# Nanobody substitutions against orotidine 5'-phosphate decarboxylase

The target is orotidine 5'-phosphate decarboxylase from Hyphomicrobiales.

Target sequence: MQKSMRNRLIVGLDVPDIKSAESIVSQLEDTVIFYKIGYQLAFSGGLDFAKTLISYGKKVFLDMKLLDIDNTISRAIDNILCIGISMLTLHAYPKVMRSAVDAAKGTDLCLLGVTVLTSMNTNDLRDAGYHDTVKALVLKRAKQARDIGMGGIVASAAEAFALRLVIGNKMALITPGIRLQKHTNDDQKRVMKPSEAIKLGASHLVVGRPIIQNKNPKQAALAILKNMDSCSSS

Starting nanobody, numbered sequentially along the chain: QVQLQESGGGLVQPGGSLRLSCAASGSTISTYRVGWYRQAPGKQRELVAAIVNGRPIIYADSVKGRFTISRDNAKNTVYLQMNSLKPEDTAVYYCTADNTSSVEEYWGQGTQVTVSS

Every structure and outcome here is a computed prediction, not a measurement.

## Step 1: glutamate 105 to aspartate

Is this variant predicted to bind more strongly or more weakly than the parent sequence? More weakly. Either acid at this CDR3 position hydrogen-bonds to target Asn7. With the shorter one, however, binder Asp98 and Thr100 lose their bonds to target Lys59. The shorter reach may shift the loop, and new contacts elsewhere do not compensate.

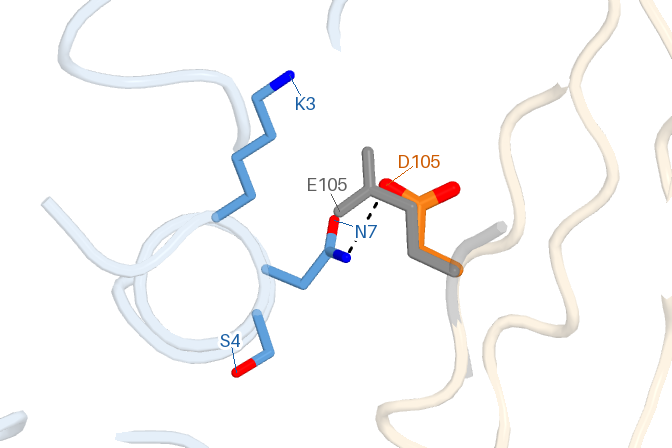
Glutamate 105 to aspartate near Ser4 and Asn7, with the old side chain gray, the new one orange and target residues blue. Here and below, any dashes link polar atoms that lie close in one sampled model; the discussion ignores those that don't recur across predictions.

## Step 2: serine 101 to alanine

Does this substitution gain or lose predicted affinity? It gains, and the variant becomes the parent sequence. Serine in CDR3 only grazes the target around Cys110 and Ala172, whereas alanine settles against Cys110. Shedding a hydroxyl probably suits this partly nonpolar spot, even though binder Tyr37 and Gln44 lose framework contacts.

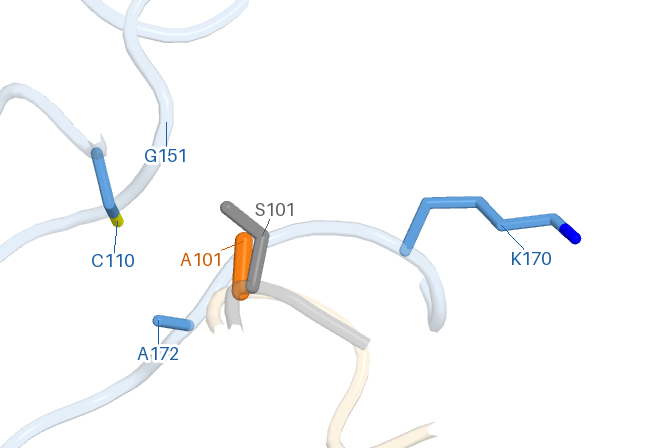
Serine 101 to alanine, with target Cys110, Gly151, Lys170 and Ala172.

## Step 3: serine 102 to tyrosine

What is the expected effect on binding? Binding is reduced. Serine scarcely reaches target Lys170, while the tyrosine lies against it, and binder Asn53 gains a hydrogen bond to the backbone of target Gly106. These added contacts do not explain the decline.

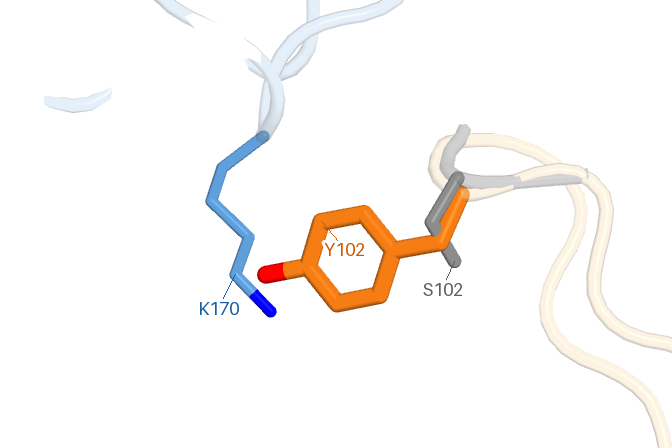
Serine 102 to tyrosine, with target Lys170.

## Step 4: arginine 33 to glutamate

Is the modelled binding stronger or weaker? Weaker. This CDR1 arginine only brushes target Asp108, but glutamate presses a like charge against it. Binder Arg55 loses its salt bridge to that aspartate, and binder Ala101 leaves target Cys110. Repulsion is a plausible cause, despite new contacts from binder Asn53.

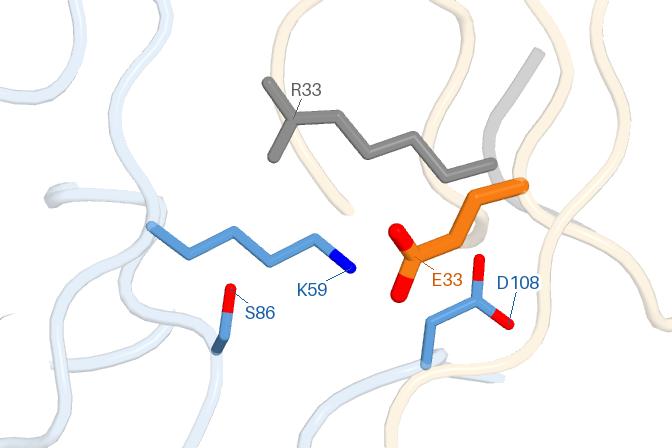
Arginine 33 to glutamate, with target Lys59, Ser86 and Asp108.

## Step 5: threonine 100 to isoleucine

Does predicted affinity rise or fall? It falls. This CDR3 threonine rests on target Phe34 and Met87 and hydrogen-bonds to Lys59, while its backbone bonds to His204. Isoleucine keeps the packing and backbone bond, but touches target Lys59 and Ser86 without bonding to them. Binder Ala101 also slips off target Cys110, suggesting that the extra bulk displaces the loop.

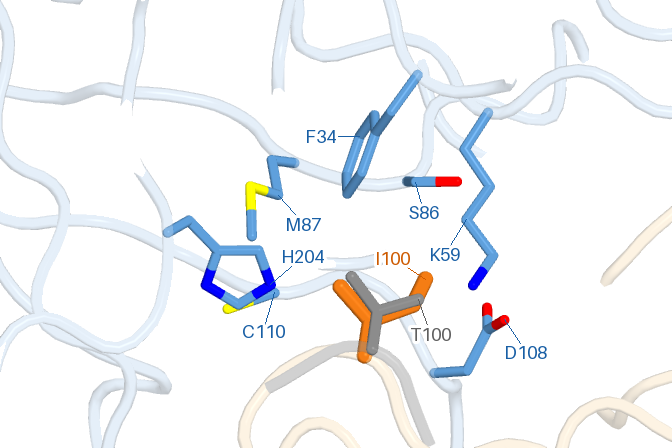
Threonine 100 to isoleucine, with target Phe34, Lys59, Ser86, Met87 and His204.

## Step 6: threonine 100 to valine

What does this substitution do to computed binding? It leaves it about the same, so the parent sequence stays. Valine makes the same contacts as isoleucine, yet binder Ala101 remains on target Cys110. Since valine matches threonine in shape but cannot bond to target Lys59, fit seems to matter more here than the hydroxyl.

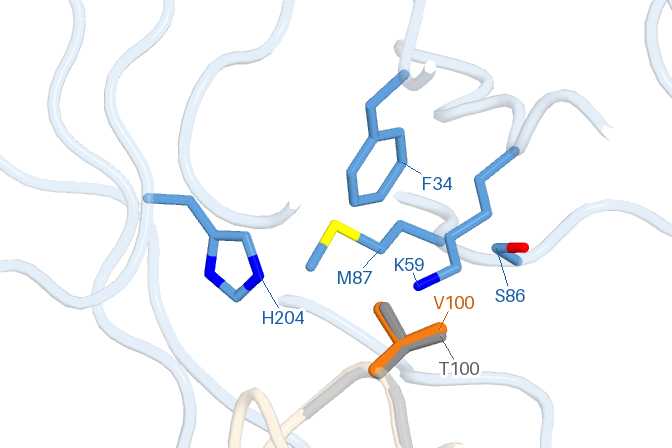
Threonine 100 to valine, with target Phe34, Lys59, Ser86, Met87 and His204.

## Step 7: serine 102 to glycine

Is this variant expected to be a stronger or weaker binder? Much weaker. It yields no reliable placement on the target, so contacts cannot be compared. Serine hardly meets target Lys170, so its value may lie in shaping CDR3, which flexible glycine could loosen and bulky tyrosine could distort.

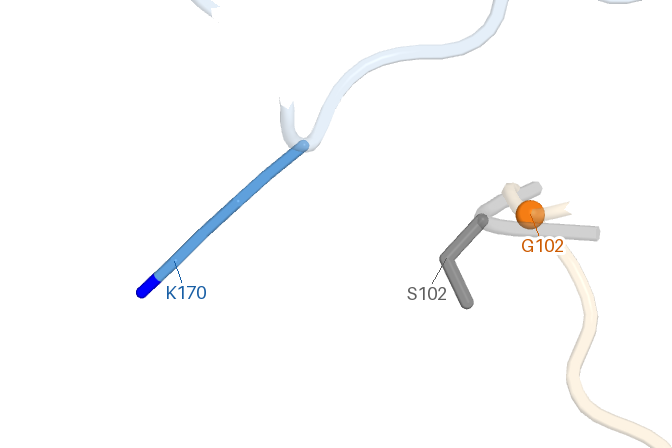
Serine 102 to glycine, with target Lys170.

## Step 8: threonine 100 to tyrosine

Is predicted affinity gained or lost? It is lost, by a wide margin. The binding arrangement becomes too uncertain to read contacts from. An aromatic ring probably cannot fit where threonine nestles against target Phe34 and Met87, consistent with the milder penalty for isoleucine.

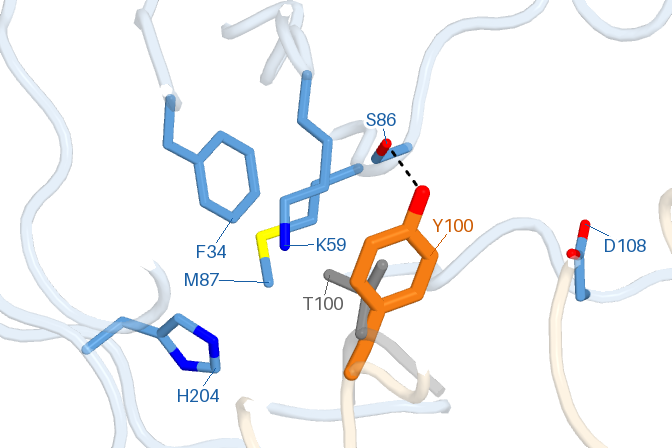
Threonine 100 to tyrosine, with target Phe34, Lys59, Met87 and His204.

## Step 9: valine 103 to asparagine

What is the predicted consequence for binding? Binding is reduced. Valine in CDR3 leans on target Arg8. Asparagine keeps that contact and adds hydrogen bonds to target His204 and the Ser203 backbone. The contacts alone do not account for the result, though the new bonds may fail to repay the cost of stripping water from an amide.

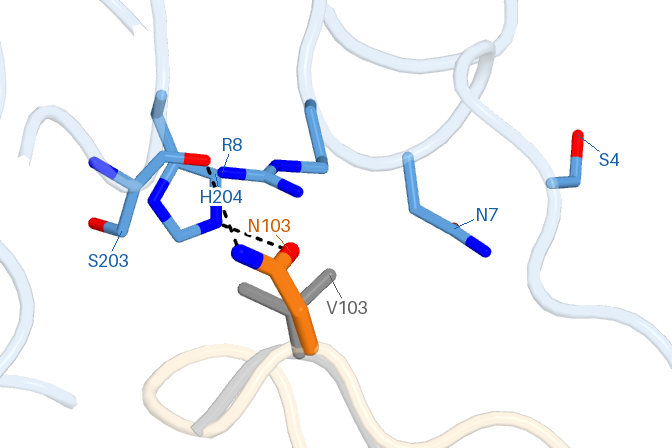
Valine 103 to asparagine, with target Arg8, Ser203 and His204.

## Step 10: arginine 55 to proline

Is the computed binding stronger or weaker than that of the parent sequence? Weaker. This CDR2 arginine lies along target Leu81, Gly84 and Leu109, hydrogen-bonds to the Leu81 and Ile85 backbones, and forms a salt bridge with Asp108. Proline retains only a glancing touch on Leu81. Its short ring has neither the reach nor the hydrogen-bond donors, which likely explains the loss.

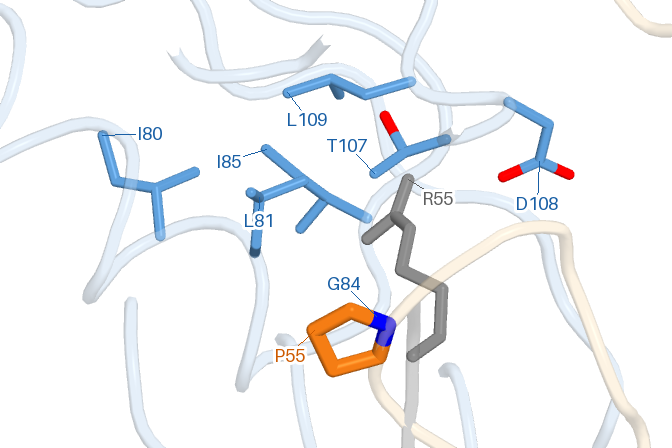
Arginine 55 to proline, with target Leu81, Gly84, Ile85, Asp108 and Leu109.

## Step 11: asparagine 99 to leucine

Does the variant gain or lose modelled affinity? It gains, and leucine joins Ala101 in the parent sequence. Neither residue at this CDR3 position keeps a lasting hold on the target, so contacts offer no explanation. Leucine may help the loop adopt a suitable shape.

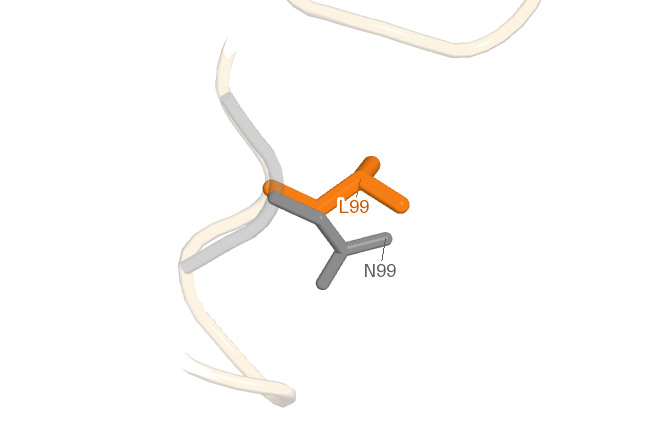
Asparagine 99 to leucine, with no target residue close enough to be drawn.

## Step 12: alanine 101 to leucine

How is binding expected to change? It is greatly reduced. Leucine trades alanine's contact with target Cys110 for one with Ala172. Next door, binder Thr100 loses its packing against target Phe34 and its hydrogen bonds to Lys59 and His204. The site appears to welcome a nonpolar group only if it is small.

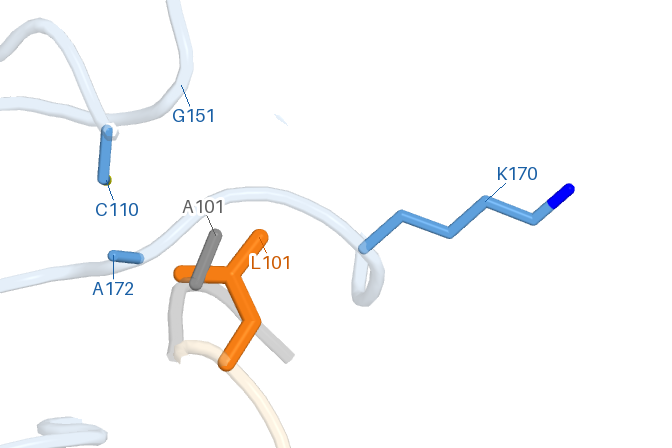
Alanine 101 to leucine, with target Cys110, Gly151, Lys170 and Ala172.

## Step 13: threonine 100 to aspartate

Is this a stronger or weaker binder in the prediction? Far weaker. Aspartate forms a salt bridge with target Lys59, hydrogen-bonds to Ser86 and keeps the backbone bond to His204, but gives up Phe34 and Met87. Losing that nonpolar packing while partly burying a charge probably outweighs the new bonds.

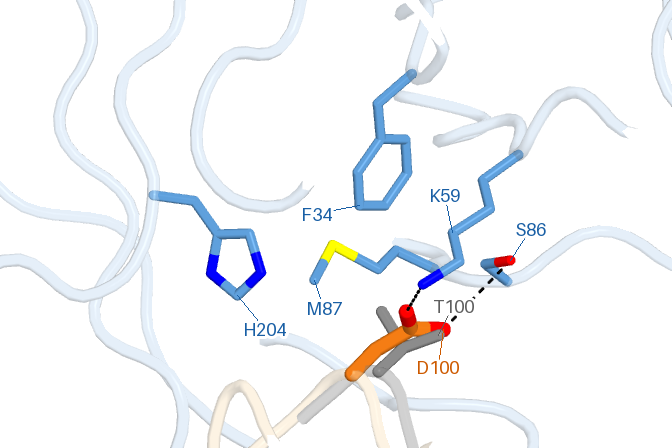
Threonine 100 to aspartate, with target Phe34, Lys59, Ser86, Met87 and His204.

## Step 14: proline 56 to alanine

Does predicted affinity go up or down? It goes up, and the substitution is kept. Both residues sit against target Cys82, but their surroundings differ. Binder Val52 moves from target Asp108 to Gly84, and binder Thr31 meets target Gly106. Binder Arg55 loses its hold on target Gly84 and the Leu81 backbone, while binder Arg33 nears the like-charged target Lys59. Removing proline's constraint may let CDR2 settle better, although these mixed changes give no clear cause.

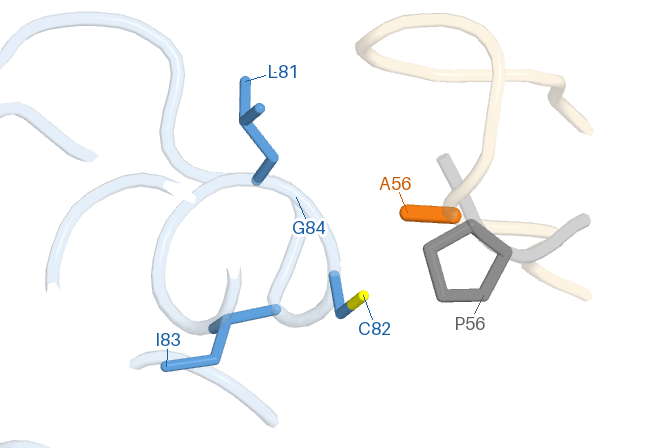
Proline 56 to alanine, with target Leu81, Cys82, Ile83 and Gly84.

## The resulting design

The best design combines serine 101 to alanine, asparagine 99 to leucine and proline 56 to alanine. It is predicted to bind far better than the starting nanobody, with a confidently modelled interface.

Final sequence: QVQLQESGGGLVQPGGSLRLSCAASGSTISTYRVGWYRQAPGKQRELVAAIVNGRAIIYADSVKGRFTISRDNAKNTVYLQMNSLKPEDTAVYYCTADLTASVEEYWGQGTQVTVSS

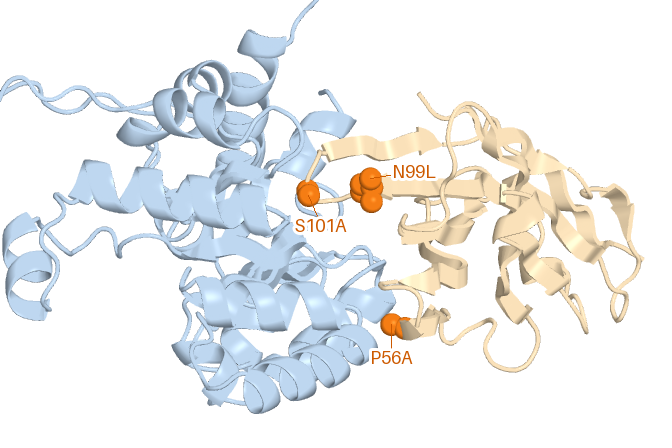
The final complex, with the target pale blue, the binder pale orange and side chains that differ from the start as orange spheres.

## What this target wants from a binder

In CDR3, the predictions favor a compact, branched, uncharged residue at binder position 100, either threonine or valine, against target Phe34 and Met87. They favor alanine at 101 against target Cys110, leucine at 99 and serine at 102. Binder Val103 and Glu105 are preferred to the alternatives tried beside target Arg8 and Asn7. Binder Asp98, never varied, pairs with target Lys59.

In CDR2, the predictions favor arginine over proline at 55, and alanine over proline at 56, near target Leu81 and Cys82. In the final model, binder Asn53 supplies the hydrogen bonds to the backbones of target Leu81, Ile85 and Leu109, though it too is untested.

The predictions disfavor extra bulk at binder positions 100 to 102, glycine at 102, and an acid at 33 or 100. Across these steps, a close fit appears to count for more than added hydrogen bonds or salt bridges.